User: One tyrosine in this nanobody's third loop catches my eye: it lies against a stretch of the target crowded with glutamates, touching them with both its ring and its hydroxyl. The target is a DUF5678 domain-containing protein from Bacillales, and I want to learn what makes a binder better against it.
Target sequence: MNWEDVRQAFPKHWVLIEATGAYTNGQSERILEEITPLKKFSNSPEAMRAYQEIHREEPNRELYVLHTSRKRPNIIEKKRVGVRR
Starting binder sequence: QVQLQESGGGLVQAGGSLRLSCAASGRSISLFTMGWFRQAPGKEREFVAAIIPIGDSTYDADSVKGRFAISRDNAKNTVYLQMNSLKPEDTAVYYCAAAYGTRNPFGEENYRYWGQGTQVTVSS

Predicted structure:
């Protein structure tokens, strides 16, 4: 699924998603090409707790908490060199 | 850190029914893909059914489709396998398994946590 597919499937929800296909463009923006939605939530605290639980147990998974009202994910990847947002 | 305990196995006549339970402790199962696998003597462990956390969508192996149903009760932290129209070929040890969200519920290698199994024996 792409982000628009997720928005149409789970409108007006907080979602915990996994990026299963992604790349960073020349502007340090993380572009999500393939998304697996893991769970939907009605509020951000529940979504964040779920994120934290999975991240603690499986830190190498690329996970995001986003609200589906956002037209674009707008994810900026921090690079190690120079530590930027 | 999630522990899984199966129960409800036993001896049943062909055409009968059983309901297996998988009680989880340590973590809520609400974020987990939960699966049932089975292993008959001398055979490889095979996928039976799974339920994913988003939308509670379910998956069934072709060999059990229409006869078995997986379900989940998050309040009891328990997953069930309703087994109807049982056949001698369903005789196996049944295992409950869990993984944090996955897009591929069929492969046993995708599950991190496993129960010890419960024996189901279907007599002719």
């Amino acid at each position: 699924m792409n982000w628009e597919d997720v928005r149409q499937a789970f409108p007006k929800h907080w979602v915990l998603i996994e990026a299963t296909g992604a790349y960073t463009n020349g502007q340090s923006e993380r572009i999500l090409e393939e998304i697996t939605p893991l769970k939907k939530f009605s509020n951000s605290p529940e979504a964040m707790r779920a994120y934290q639980e999975i991240h603690r147990e499986e830190p190498n998974r690329e996970l995001y908490v986003l609200h589906t009202s956002r037209k674009r994910p707008n994810i900026i990847e921090k690079k190690r060199v120079g530590v930027r947002r | 850190q999630v522990q899984l305990q199966e129960s409800g196995g036993g001896l049943v006549q062909a055409g009968g029914s059983l309901r297996l339970s998988c009680a989880a402790s340590g973590r809520s199962i609400s974020l987990f893909t939960m699966g049932w696998f089975r292993q008959a003597p001398g055979k490889e462990r095979e996928f039976v059914a799974a339920i994913i956390p988003i939308g509670d969508s379910t998956y069934d192996a072709d060999s059990v489709k229409g006869r078995f149903a997986i379900s989940r009760d998050n309040a009891k932290n328990t997953v069930y396998l309703q087994m109807n129209s049982l056949k001698p070929e369903d005789t196996a040890v049944y295992y409950c398994a869990a993984a944090y969200g996955t897009r591929n519920p069929f492969g046993e290698e995708n599950y991190r946590y496993w129960g010890q199994g419960t024996q189901v024996t279907v007599s002719s």

Reply: That tyrosine is Y100, counting straight along the chain rather than by an antibody scheme. Every structure and outcome we discuss is a model's prediction, not a laboratory measurement. In the starting model, Y100 in CDR3 hydrogen-bonds to the target's E53 and packs on E53, I54, E57 and E58. Nearby, the binder's R27 in CDR1 forms salt bridges with E53 and E57, and R112 in CDR3 forms one with E58. L31 (CDR1) and I54 (CDR2) supply greasy contacts, the latter against the target's F10, P37, L38 and K39. Each candidate is compared with the running best, which changes only when a candidate beats it.

User: Start with R103P in CDR3. Is it predicted to be favourable or unfavourable for binding?

Reply: Unfavourable, by a large predicted margin, so the starting design stays the running best. R103 only grazes the target's T20 and T36, and with P103 the model finds no reliable placement for the binder. Proline removes a positive charge and stiffens the loop, which may matter, but such light contacts don't explain so large a loss.

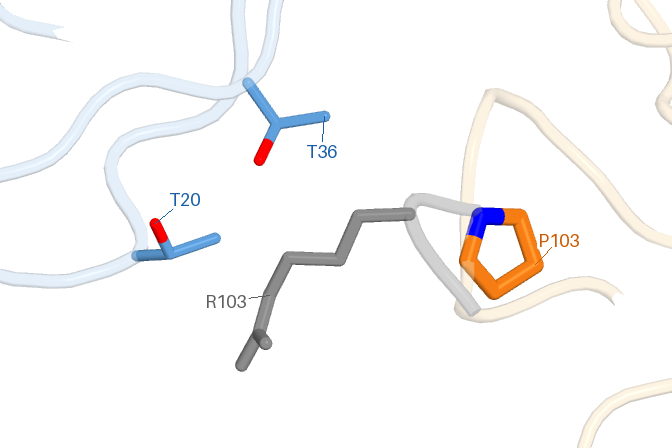
Close-up of R103P laid onto the earlier design's pose, with the old side chain gray, the new one orange, and target residues T20 and T36 blue. These views use one predicted model apiece and draw its polar contacts as dashes; the text goes by what most predictions agree on, which may be fewer bonds.

User: Next is R112M, also in CDR3. Is it a neutral change as far as predicted binding goes?

Reply: No, it's detrimental, with much weaker binding predicted; the running best is unchanged. R112 forms a salt bridge with the target's E58. Methionine is long but uncharged, so it cannot replace that bridge, and the modelled complex loses its dependable arrangement. The missing charge is the likely reason.

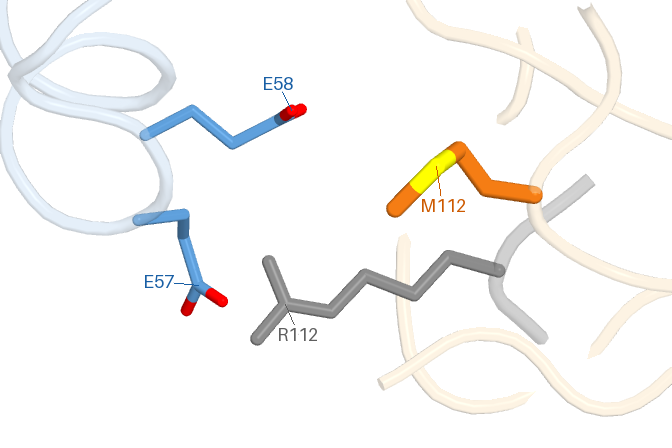
Close-up of R112M beside target residues E57 and E58.

User: In CDR1, is L31F predicted to make the binder stick better to the target?

Reply: No, it makes predicted binding much worse, and the running best stands. L31 packs on the target's K39, A50 and E53. Phenylalanine is also greasy, but it is bulkier and aromatic, and no trustworthy pose emerges with it. Perhaps the space suits leucine's size better than a ring.

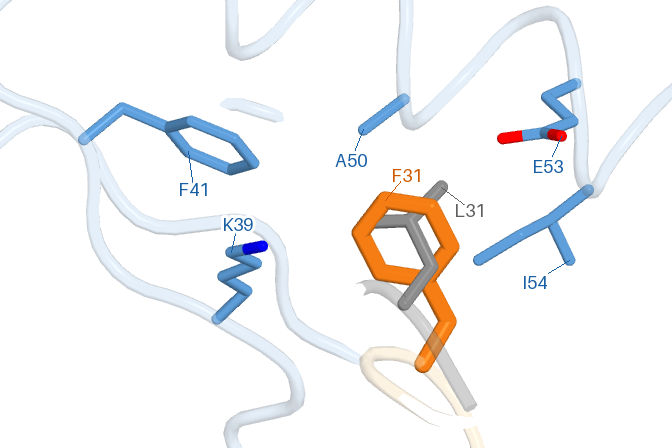
Close-up of L31F with target residues K39, F41, A50, E53 and I54.

User: Now the tyrosine itself. Is the Y100F variant worth synthesizing if the goal is tighter predicted binding?

Reply: No, it is predicted to bind far worse, so Y100 stays in the running best. Phenylalanine keeps the aromatic ring but drops the hydroxyl. Y100 starts with a hydrogen bond to E53, packing across E53, I54, E57 and E58, and a backbone hydrogen bond to R61. With F100, the model can't place the binder with confidence. Losing a polar group among glutamates is a plausible cause.

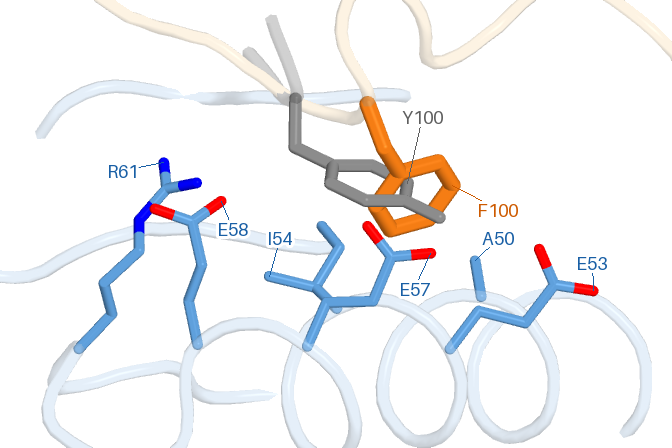
Close-up of Y100F with target residues A50, E53, I54, E57, E58 and R61.

User: Does G101Y, at the neighbouring CDR3 position, turn this into a better or a worse binder on the prediction?

Reply: A worse binder, and by a lot, on the prediction; G101 is retained. The glycine has no side chain and meets the target through a backbone hydrogen bond to R61. Tyrosine puts a large ring there, and the predicted pose becomes unreliable. Its bulk is the likeliest problem.

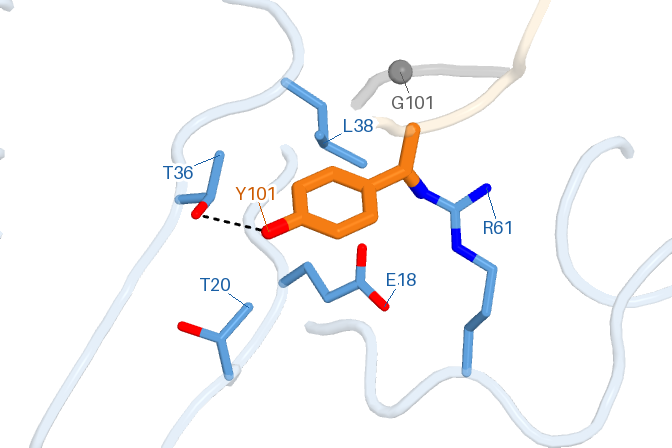
Close-up of G101Y with target residues E18, T20, T36, L38 and R61.

User: Moving to CDR2, what happens to predicted affinity for the target when G55D is introduced?

Reply: Affinity is predicted to rise, and G55D is carried forward into a new running best. G55 has no lasting contact with the target, and D55 only brushes F10. The clearer changes are next door: the binder's I54 gains a backbone-to-backbone hydrogen bond with L38 and packs on K40. Those contacts may contribute, but the aspartate's own light touch doesn't account for the gain.

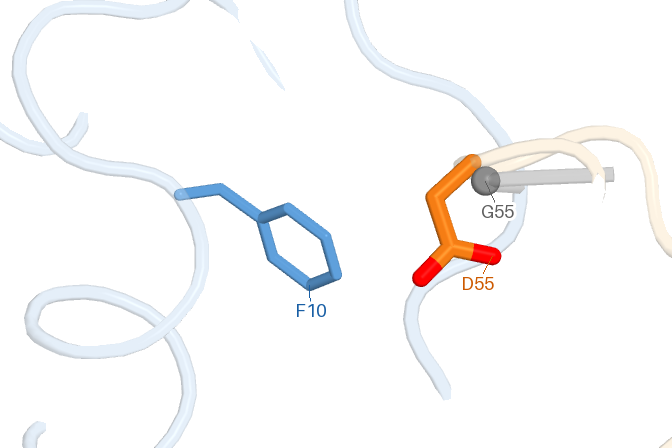
Close-up of G55D beside target residue F10.

User: With D55 in place, is R27L in CDR1 predicted to be favourable or unfavourable?

Reply: Unfavourable, with a large predicted loss, so R27 is kept. The arginine forms salt bridges with the target's E53 and E57 and packs on E57, despite sitting near the like-charged R56. Leucine offers grease but no charge, and the computed complex no longer holds a convincing pose. Facing two glutamates, a positive side chain is the more natural match.

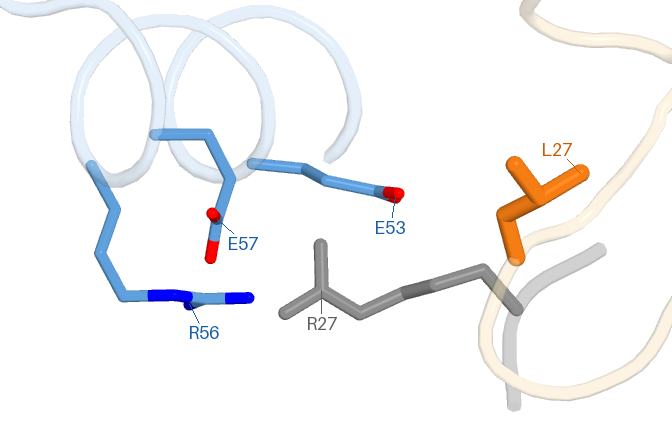
Close-up of R27L laid onto the earlier design's pose, with target residues E53, R56 and E57.

User: Is T102G in CDR3 a neutral change for predicted binding?

Reply: No, it's beneficial on the prediction, and T102G joins G55D in the running best. T102 makes no steady contact, while G102 lightly meets E18, T36, L38 and R61. The surroundings give a mixed account: L31 now packs on the target's I54, but Y100 loses its backbone hydrogen bond to R61 and R103 loses its packing on T36. Glycine's small size and flexibility may help the loop settle, though the contacts don't prove it.

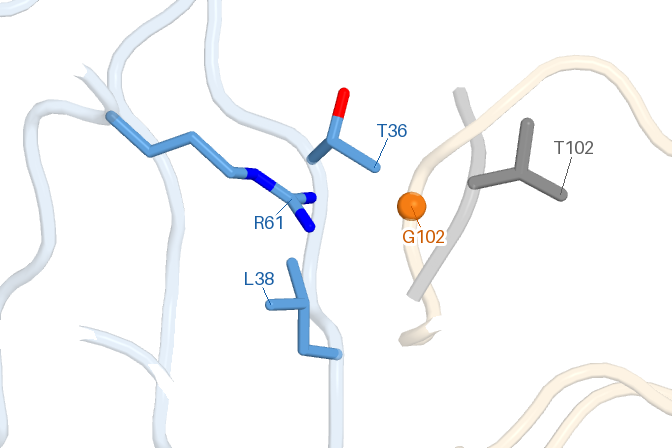
Close-up of T102G with target residues T36, L38 and R61.

User: On this updated background, is R103P predicted to make the binder stick better?

Reply: No, predicted binding is plainly worse, so R103 stays. In this running best, R103 forms a salt bridge with the target's E58, although the like-charged R61 is close by. P103 has only slight contact with E18 and T36. Y100 regains its backbone hydrogen bond to R61, but L31 loses its packing on the target's I54. Giving up the positive charge is a reasonable explanation for the net loss.

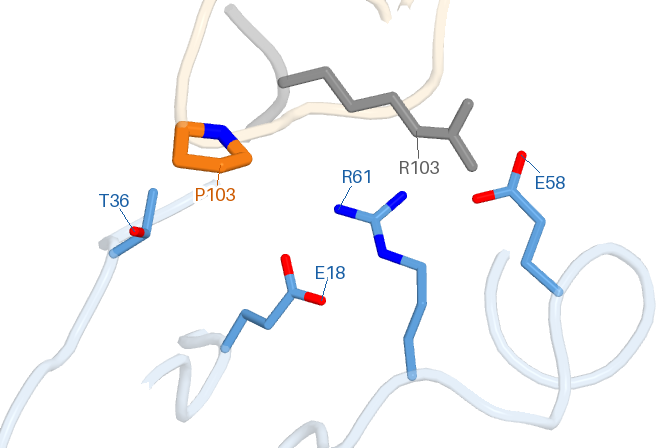
Close-up of R103P on the updated design, with target residues E18, T36, E58 and R61.

User: Is L31M worth synthesizing if I want stronger predicted binding?

Reply: No, it is predicted to bind much worse, and the running best keeps L31. That leucine now packs on K39, A50, E53 and the target's I54. Methionine is greasy too, but longer and unbranched, and the model loses its grip on where the binder sits. Together with L31F, this suggests that side-chain shape matters here as well as greasiness.

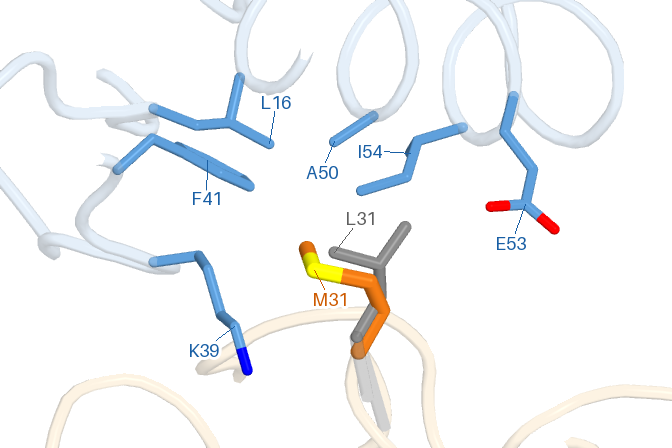
Close-up of L31M with target residues L16, K39, F41, A50, E53 and I54.

User: Does R112Q make this a better or a worse binder, as far as the model can tell?

Reply: A worse binder, by a wide predicted margin; R112 remains. In the running best, the arginine touches E57 and E58 only lightly. Glutamine is polar but uncharged, and no well-defined complex is predicted with it. Like methionine before it, glutamine lacks the positive charge that suits these glutamates, though the weak starting contact leaves the size of the loss partly unexplained.

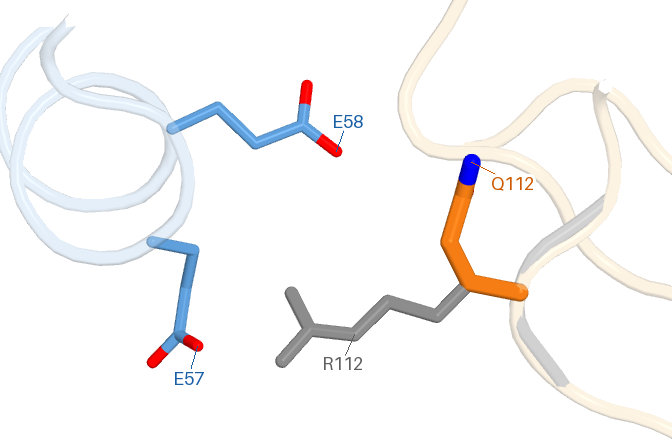
Close-up of R112Q laid onto the earlier design's pose, with target residues E57 and E58.

User: What happens to predicted affinity when Y100S is introduced?

Reply: Affinity is predicted to fall sharply, so Y100 is kept. Serine retains a hydroxyl but has no ring to cover E53, I54, E57 and E58, and the modelled binding mode falls apart. Y100F kept the ring without the hydroxyl; Y100S does the reverse. Neither half of tyrosine seems to be enough.

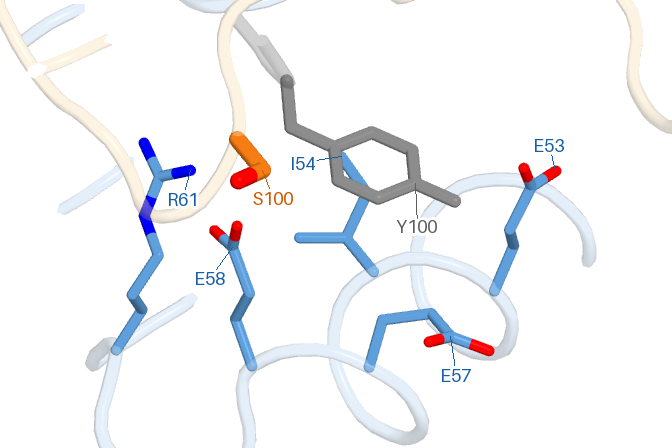
Close-up of Y100S laid onto the earlier design's pose, with target residues E53, I54, E57, E58 and R61.

User: In CDR2, is P53V predicted to be favourable or unfavourable for binding?

Reply: Unfavourable, with much weaker binding predicted; P53 stays. Both P53 and V53 touch the target's L38 and K39 only lightly. Elsewhere, R27 gains a salt bridge with E53 and R112 gains a hydrogen bond to the backbone of E57, while L31 loses its packing on the target's I54 and the binder's I54 loses its backbone-to-backbone bond with L38. The trade doesn't explain so large a drop. Proline's rigidity may be what the loop needs.

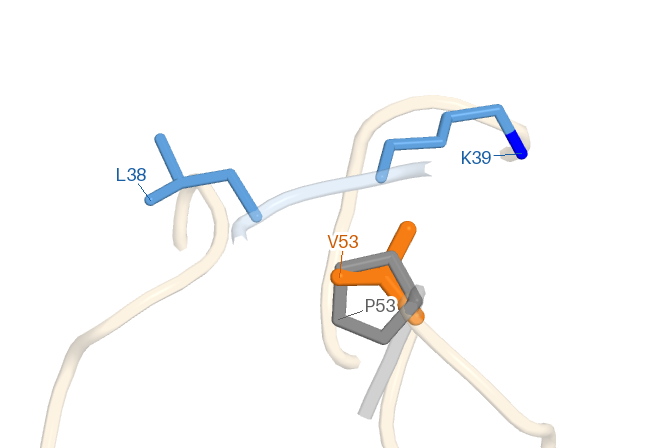
Close-up of P53V with target residues L38 and K39.

User: Is Y100K neutral as far as predicted binding goes?

Reply: No, it's strongly detrimental on the prediction, and the running best doesn't change. Lysine brings a positive charge close to E53, E57 and E58, which sounds attractive, yet the model offers no credible pose. Lysine has no aromatic ring, so charge alone apparently can't replace what Y100 provides.

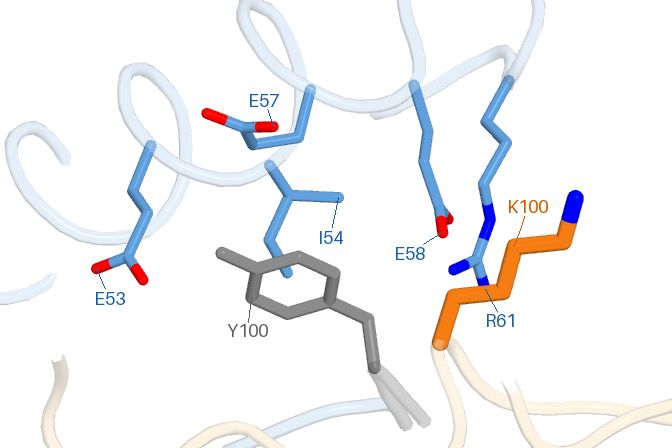
Close-up of Y100K laid onto the earlier design's pose, with target residues E53, I54, E57, E58 and R61.

User: Is P53I predicted to make the binder stick better?

Reply: No, predicted binding is much worse, so P53 is retained. I53 actually packs on L38, where proline made only light contact. R27 also gains a salt bridge with E53, and R112 a hydrogen bond to the backbone of E57, but L31 loses its packing on the target's I54. More contact doesn't bring a better result here. As with valine, the loss of proline's rigidity is a possible reason, not an established one.

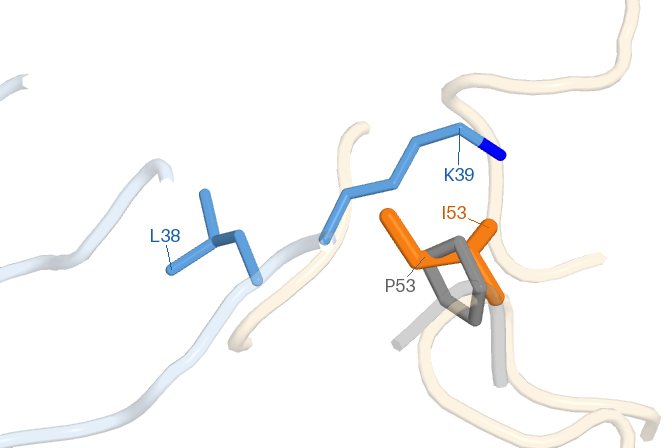
Close-up of P53I with target residues L38 and K39.

User: Is G101S worth synthesizing if the goal is an improvement in predicted binding?

Reply: Yes, likely worth it: binding is predicted to improve, and G101S enters the running best alongside G55D and T102G. S101 keeps the backbone hydrogen bond to R61, while its side chain packs on L38 and hydrogen-bonds to that residue's backbone. The binder's I54 loses its own backbone bond with L38. A small polar side chain seems to fit where the large ring of G101Y did not.

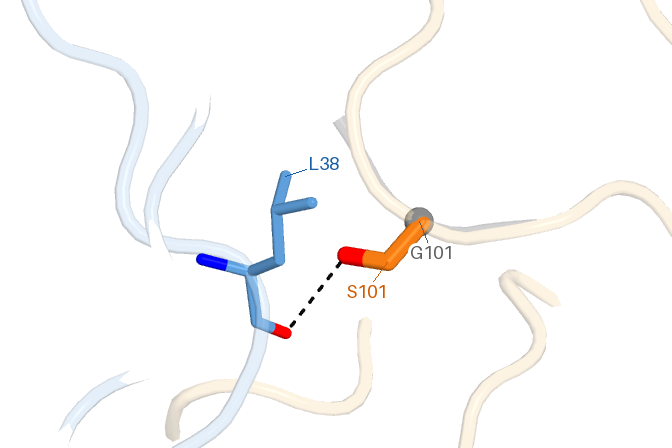
Close-up of G101S beside target residue L38.

User: Does S30D in CDR1 make a better or a worse binder on the prediction?

Reply: Neither; predicted binding stays comparable, so S30D isn't carried forward. S30 and D30 both make a backbone hydrogen bond to the target's K39. Since that contact doesn't depend on the side chain, the swap may simply matter little. Even a negative charge near a lysine brings no predicted gain.

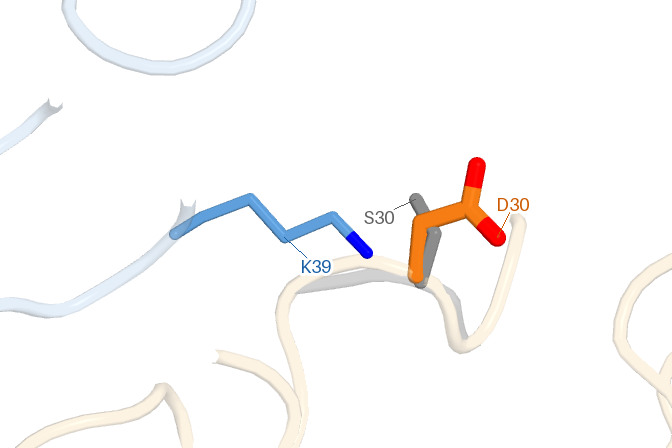
Close-up of S30D beside target residue K39.

User: Which design is the overall best, and how does it compare with the start?

Reply: It is the one carrying G55D, T102G and G101S, and its binding is predicted to be far stronger than the starting design's.
Final binder sequence: QVQLQESGGGLVQAGGSLRLSCAASGRSISLFTMGWFRQAPGKEREFVAAIIPIDDSTYDADSVKGRFAISRDNAKNTVYLQMNSLKPEDTAVYYCAAAYSGRNPFGEENYRYWGQGTQVTVSS

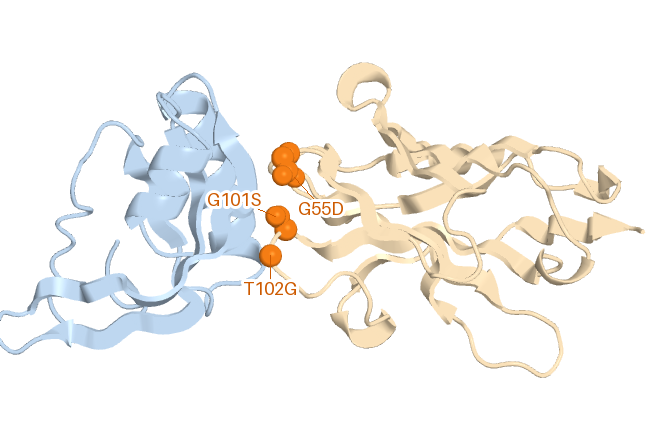
The whole final complex, with the target pale blue, the binder pale orange, and the side chains that differ from the start shown as orange spheres.

User: So what does this target want from a binder?

Reply: The predictions favor positive charge facing its glutamates. Keep arginine at 27, where the final model has a salt bridge with E57, and at 103, where the partner is now E18. Keep it at 112 too: both uncharged replacements fare badly, even though its contact becomes light.

At 100, they favor tyrosine, with ring and hydroxyl together; phenylalanine, serine and lysine all fall short. At 31, leucine suits the patch formed by K39, A50, E53 and I54 better than phenylalanine or methionine. The binder's I54 adds greasy contact with F10, P37, L38, K39 and K40, but no substitution tests it.

In the loops, keep proline at 53, and favor a small residue at 101, with serine ahead of glycine and tyrosine a poor choice. Glycine at 102 and aspartate at 55 are also favored, though their contacts don't fully show why. Position 30 appears tolerant of serine or aspartate. Above all, the predictions advise against stripping charge from those arginines, crowding position 101, or assuming that an extra contact means a better binder.